The target was an Hpt domain-containing protein from Ignavibacteria.

Target sequence: MRNNLNSAEFKYIRLDYLDELTGGDEEIMEEMLKLFLENTPVSLKNLGELCTQKNYEELKKAAHKFKPTLSYVGILELEGVVPEIEKLAGEADPEGKIPELLKELAFYCEKGVQEISSYFNKKQE

Starting minibinder: QKLSRAERNKRLVRIALRLIERAKNKEKALRFFLERSGGDIETGFFAFLDYLANNDDDDDDDQ

Computed backbone of the complex, before any changes:
Amino acid sequence: MRNNLNSAEFKYIRLDYLDELTGGDEEIMEEMLKLFLENTPVSLKNLGELCTQKNYEELKKAAHKFKPTLSYVGILELEGVVPEIEKLAGEADPEGKIPELLKELAFYCEKGVQEISSYFNKKQE
Amino acid sequence: QKLSRAERNKRLVRIALRLIERAKNKEKALRFFLERSGGDIETGFFAFLDYLANNDDDDDDDQ
Repeated sequence: MRNNLNSAEFKYIRLDYLDELTGGDEEIMEEMLKLFLENTPVSLKNLGELCTQKNYEELKKAAHKFKPTLSYVGILELEGVVPEIEKLAGEADPEGKIPELLKELAFYCEKGVQEISSYFNKKQE
Repeated sequence: QKLSRAERNKRLVRIALRLIERAKNKEKALRFFLERSGGDIETGFFAFLDYLANNDDDDDDDQ
């Protein structure tokens, strides 16, 4: 039932699950979107560093921790990406595929960050 | 703009309690959140989000 978020034009972000999860409570939805903005750059940097260090045990844990954040912002292009990073980290990335997946993750997360930041900027107007 | 650790923890708890209020099995959801948040609220919060996506149903007898 929330109007400001329902009128937002999101190309990558999908709020269906977040809306169901919060019962349409705009205040809580917006706090969770702010949480995505705050955590995502830090998480991406950490994942990249752990991958460069080949620290697959910690990479798997960090990917697992980040997964719920992506789930509630609903970026369909990232479906399966974090679970695959998590799986490959558990196998010590024998084919060296995690760096490519991290680039894909970062690309779409940045699109989501831009859309949510734009929403909050317009709301202040 | 940047919240202290205590302020961030309060926000996470507030969000979690509102989500528990809407869970299909509120007692189980609350218990899960409390058990996973004992050492680190942030870690418990994201584990709780994962729980809600995968485990929240109104069937509280899996035994």

Every structure and every shift in binding described here came from computation, not experiment.

The first round tried L19I, which was predicted to be harmless. Leu19, on the binder's first helix, had rested against the target's Leu21, Thr22 and Met32. Isoleucine lost Thr22 but kept the two hydrophobic partners, which apparently sufficed. The starting design remained the parent.

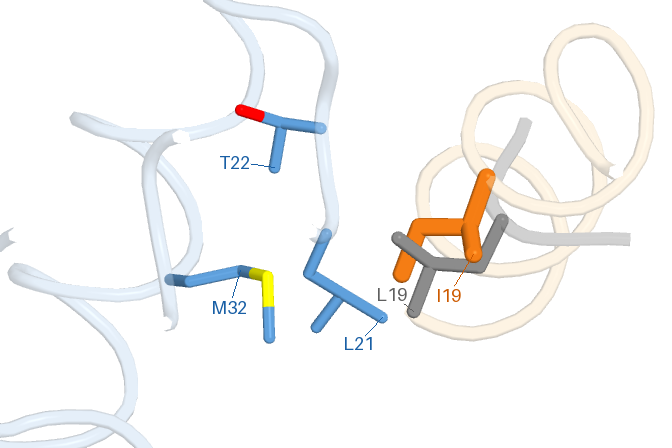
L19I beside the target's Leu21, Thr22 and Met32, with the old side chain in gray, the new one in orange and target residues in blue. Dashes in these pictures mark polar contacts in a single prediction; the description keeps to bonds found in a majority of the models.

Round two, L19M, gave a far poorer predicted binder. The complex could not be modelled reliably, so there were no new contacts to compare with leucine's. Methionine is also hydrophobic, but longer and more flexible, and this spot may prefer a compact, branched side chain.

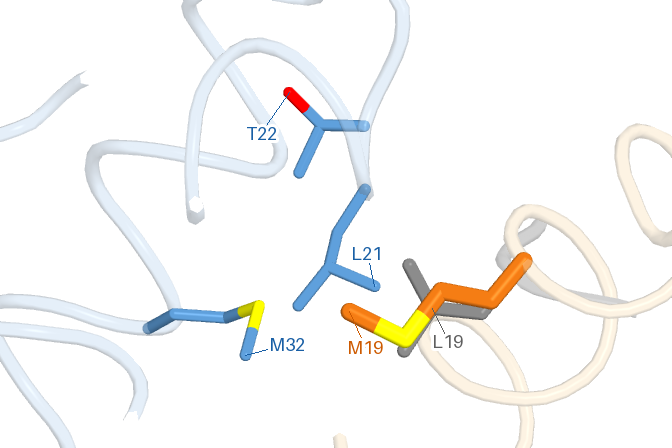
L19M with the target's Leu21, Thr22 and Met32.

In round three, L30A and T43D together made a better predicted binder, which became the parent. Position 30, on the binder's second helix, had no lasting contact with the target before or after. On the third helix, Thr43 had only grazed the target's Lys65, whereas Asp43 formed a salt bridge with it. That charge pair was the likelier source of the gain, though neither swap was tested alone.

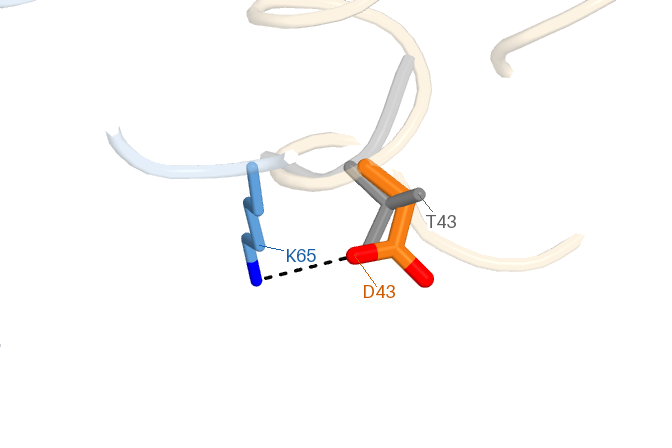
T43D and the target's Lys65.

F45S, in round four, was predicted to be very harmful. Phe45 on the binder's third helix had lain against the target's Leu35, and the small, polar serine lost that contact. A new backbone hydrogen bond from the binder's Ala53 to the target's Tyr17 apparently could not replace the hydrophobic packing.

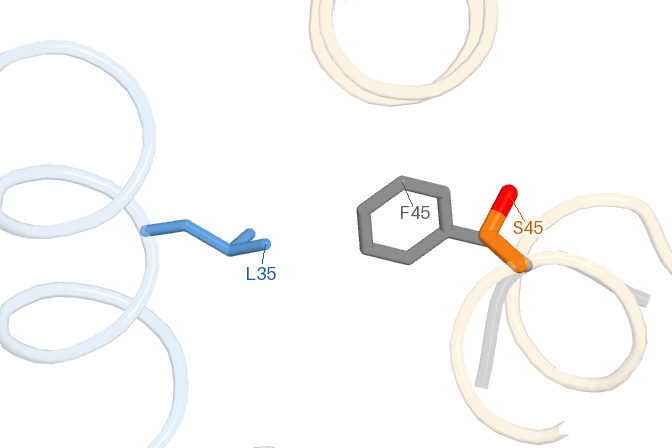
F45S and the target's Leu35.

Round five brought R22I and a poorer predicted binder. Arg22, on the binder's first helix, had leaned on the target's Thr22 and the loop residue Gly23. Isoleucine reached only Thr22, and its branching close to the backbone may have sat awkwardly in the helix.

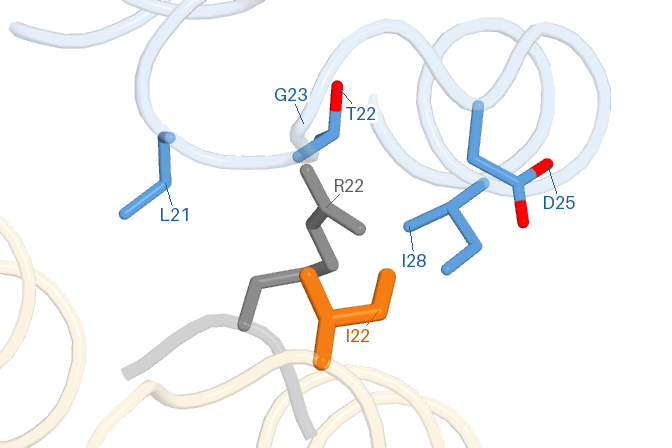
R22I among the target's Leu21, Thr22, Gly23, Asp25 and Ile28.

Round six combined E42W and A53I, both on the binder's third helix, and the pair was predicted to be harmful. Trp42 gave up glutamate's salt bridge to the target's Lys65 and settled against its Leu35 and Asn39. Where Ala53 had just brushed the target's Tyr17, Ile53 made a backbone hydrogen bond to it and packed against Tyr17, Pro68 and Ser71. The lost charge pair may have outweighed the added packing, but the two swaps could not be separated.

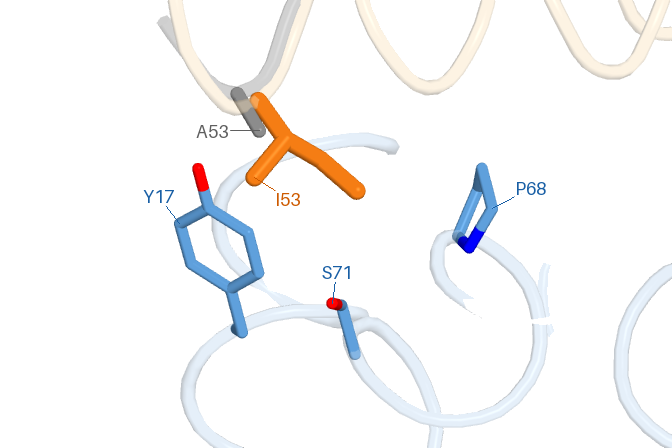
A53I with the target's Tyr17, Pro68 and Ser71.

With E42M alone, round seven produced a poorer predicted binder. Methionine could not pair with the target's Lys65 and found no steady partner elsewhere. This strengthened the suspicion that the negative charge was what the binder's position 42 contributed.

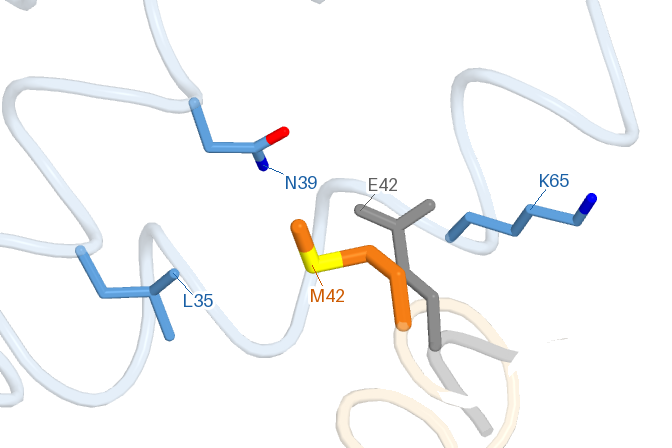
E42M near the target's Leu35, Asn39 and Lys65.

Round eight's R22L was predicted to be harmless, and the parent stayed. Like isoleucine, leucine kept the target's Thr22 and let go of Gly23, so losing Gly23 could not by itself explain round five. The difference may have been that leucine fits a helix more comfortably.

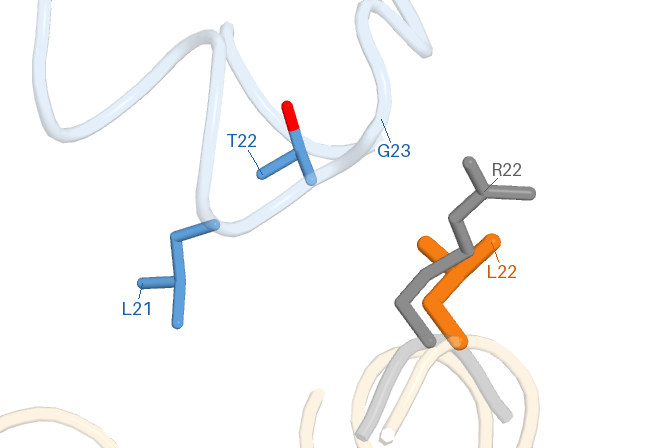
R22L beside the target's Leu21, Thr22 and Gly23.

N55L, in round nine, made neither a better nor a poorer predicted binder and was not kept. At this position on the binder's third helix, neither asparagine nor leucine engaged the target consistently, so the added hydrophobicity seemed to have nothing to act on.

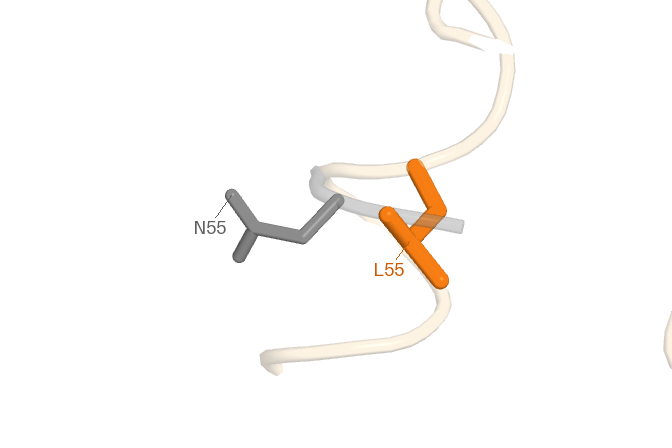
N55L, with no target residue near enough to draw.

In round ten, R22N was predicted to be helpful, and it was carried forward. Asparagine dropped arginine's contact with the target's Gly23 but kept Thr22, and it hydrogen-bonded to the backbone of the target's Glu20 and Leu21. Those residues lie at the end of a helix, where carbonyl groups are typically left without partners. A short amide probably suited them in a way that isoleucine and leucine could not.

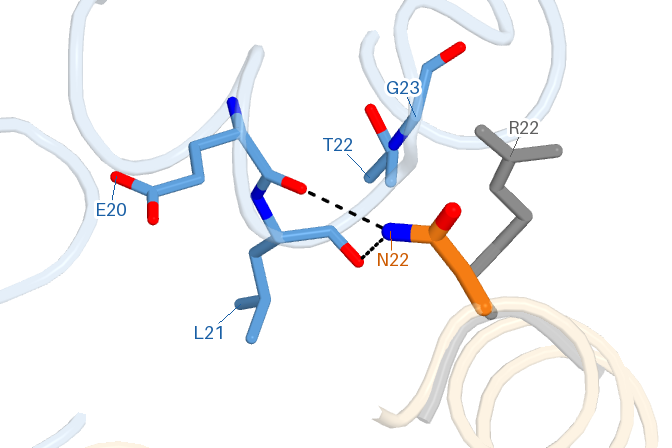
R22N with the target's Glu20, Leu21, Thr22 and Gly23.

A poorer predicted binder came of round eleven's E42I. The salt bridge to the target's Lys65 disappeared, isoleucine made no stable contact of its own, and the binder's Phe46 also slipped off Lys65. The binder's Arg14 picked up a salt bridge to the target's Glu27, apparently too little to compensate.

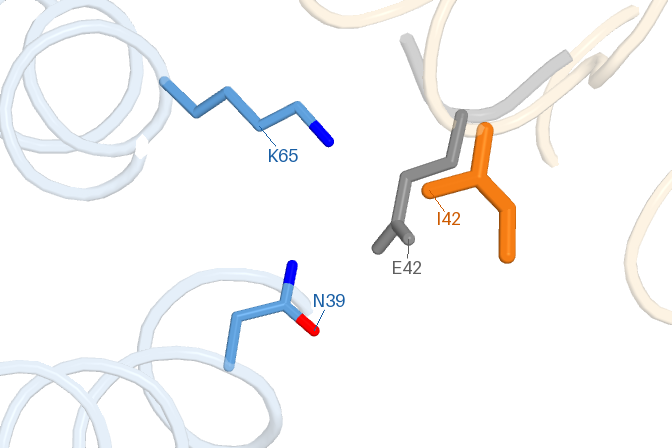
E42I near the target's Asn39 and Lys65.

Round twelve paired D50N with L52F on the binder's third helix and was predicted to be very harmful. Asn50 packed against the target's Pro68, which aspartate had hardly reached, and Phe52 met the target's Leu21 just as leucine had. Elsewhere, the binder's Asn22 lost its packing against the target's Thr22. The larger ring may have crowded that corner, but these modest shifts did not explain so large a drop or show which swap caused it.

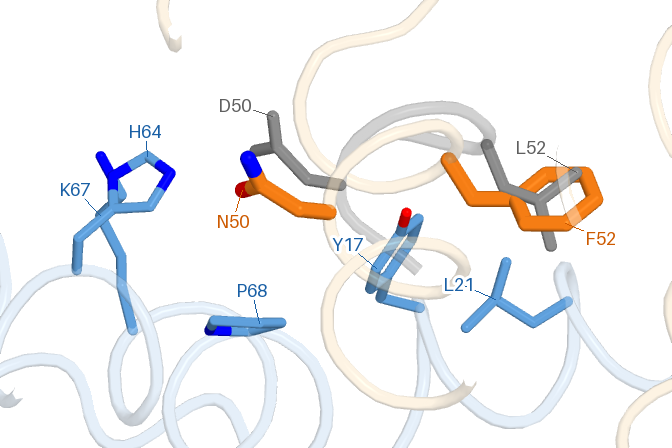
D50N and L52F with the target's Tyr17, Leu21, His64, Lys67 and Pro68.

N22H and G38I, in round thirteen, yielded a poorer predicted binder. Histidine traded the hydrogen bonds to the target's Glu20 and Leu21 backbone for one to the backbone of Thr22, and packed against Thr22 and Gly23. The binder's loop position 38 stayed clear of the target either way, while its Arg11 gained a salt bridge to the target's Glu31. Either losing asparagine's bonds or stiffening a glycine loop could have been responsible.

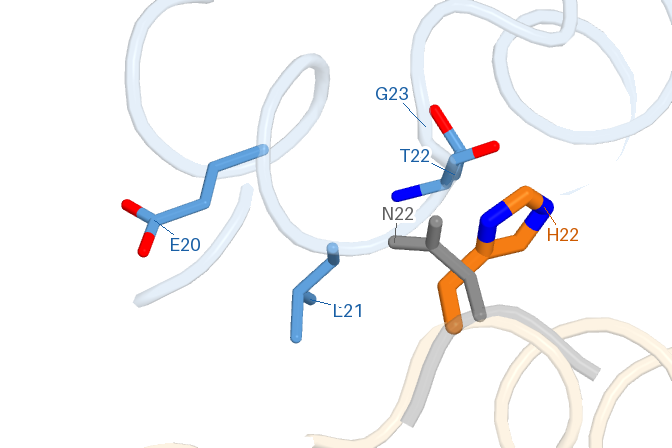
N22H beside the target's Glu20, Leu21, Thr22 and Gly23.

Round fourteen repeated L19I on the current parent, and it was again predicted to be harmless. As before, isoleucine held the target's Leu21 and Met32 while releasing Thr22, suggesting that the hydrophobic pair mattered most. Leucine was retained.

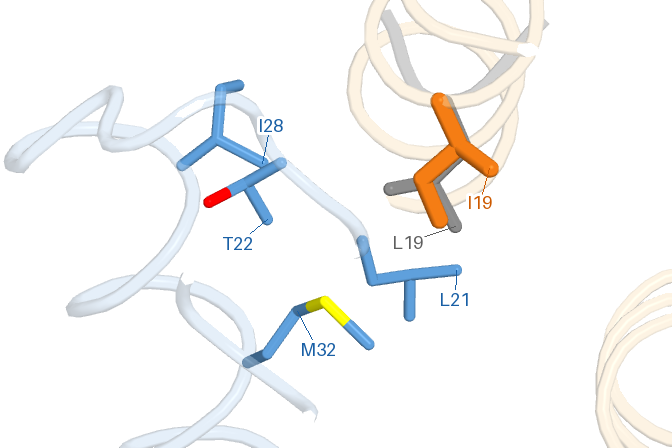
L19I among the target's Leu21, Thr22, Ile28 and Met32.

Round fifteen's swap, R8Y, gave a better predicted binder and a new parent. Arg8, on the binder's first helix, had formed a salt bridge with the target's Glu38 and a hydrogen bond with Asn39. Tyrosine surrendered the salt bridge, kept a hydrogen bond to Asn39 and packed against Leu35. The binder's Ile15 also reached Leu35, and its Arg11 gained a salt bridge to the target's Glu31. Fuller burial of Leu35 plausibly repaid the lost charge pair.

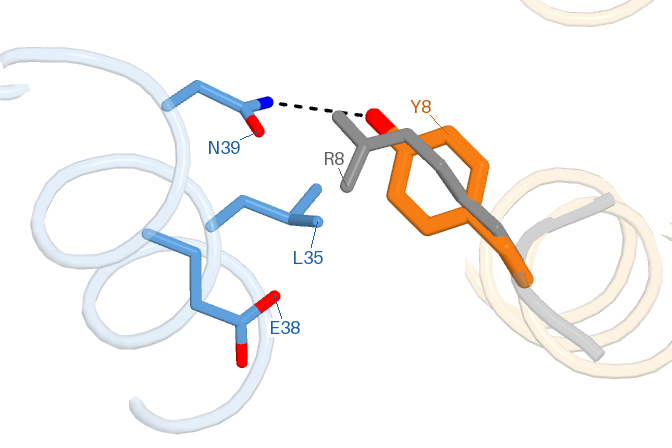
R8Y with the target's Leu35, Glu38 and Asn39.

L49R was predicted to be very harmful in round sixteen. Leu49, on the binder's third helix, had nestled among the target's Met32, Pro68 and Tyr72, and with arginine no trustworthy arrangement of the complex emerged. A long, charged side chain was presumably too costly to bury in that hydrophobic patch.

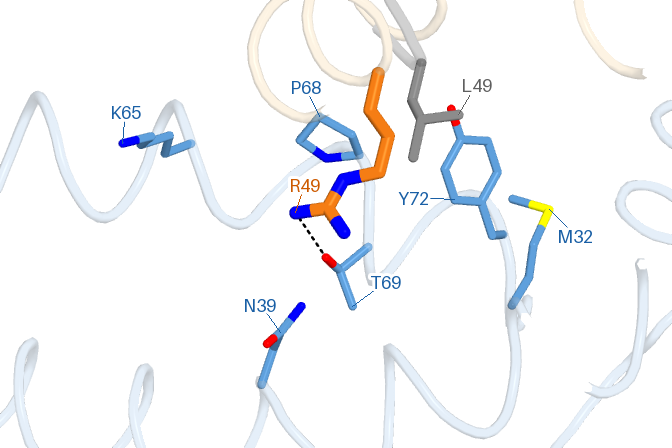
L49R with the target's Met32, Asn39, Lys65, Pro68, Thr69 and Tyr72.

In round seventeen, K2V made a far poorer predicted binder. Position 2 lay in the loop at the start of the binder, and neither lysine nor valine touched the target steadily. The contacts offered no explanation.

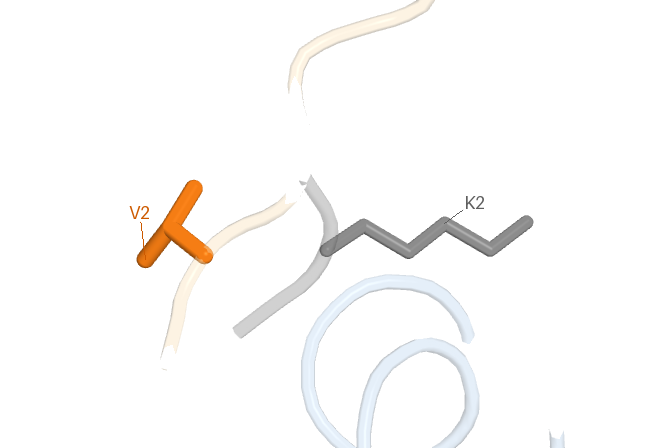
K2V, with the old binder laid onto the new pose and no target residue near enough to draw.

The best design overall was the parent from round fifteen, carrying R8Y, R22N, L30A and T43D. It was a far better predicted binder than the starting design, and its interface was modelled with confidence.

Final sequence: QKLSRAEYNKRLVRIALRLIENAKNKEKAARFFLERSGGDIEDGFFAFLDYLANNDDDDDDDQ

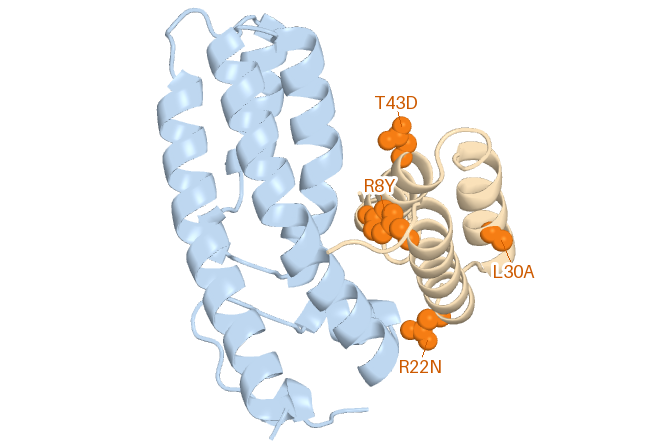
The whole final complex, with the target pale blue, the binder pale orange and the side chains that differ from the start as orange spheres.

The predictions favored a hydrophobic core presented by the binder's first and third helices. Leu49 covered the target's Met32, Pro68 and Tyr72, and leucine or isoleucine at 19 covered its Leu21 and Met32, with the binder's Leu52 also on Leu21. The target's Leu35 was best surrounded, by the binder's Phe45, Leu12, Ile15 and Tyr8, the last also hydrogen-bonding to the target's Asn39.

Around that core, they favored closely matched polar groups: acids at binder positions 42 and 43 for the target's Lys65, and asparagine at 22 for the backbone of its Glu20 and Leu21. The binder's Arg11, Arg14 and Arg18 paired with the target's acidic Glu31, Glu38 and Asp25, though those arginines were never varied.

The choices to avoid, as modelled, were a positive charge at binder position 49, a small polar residue at 45, methionine at 19, isoleucine at 22, a hydrophobic residue in place of Glu42 and, for unclear reasons, valine at 2 or the D50N and L52F pair.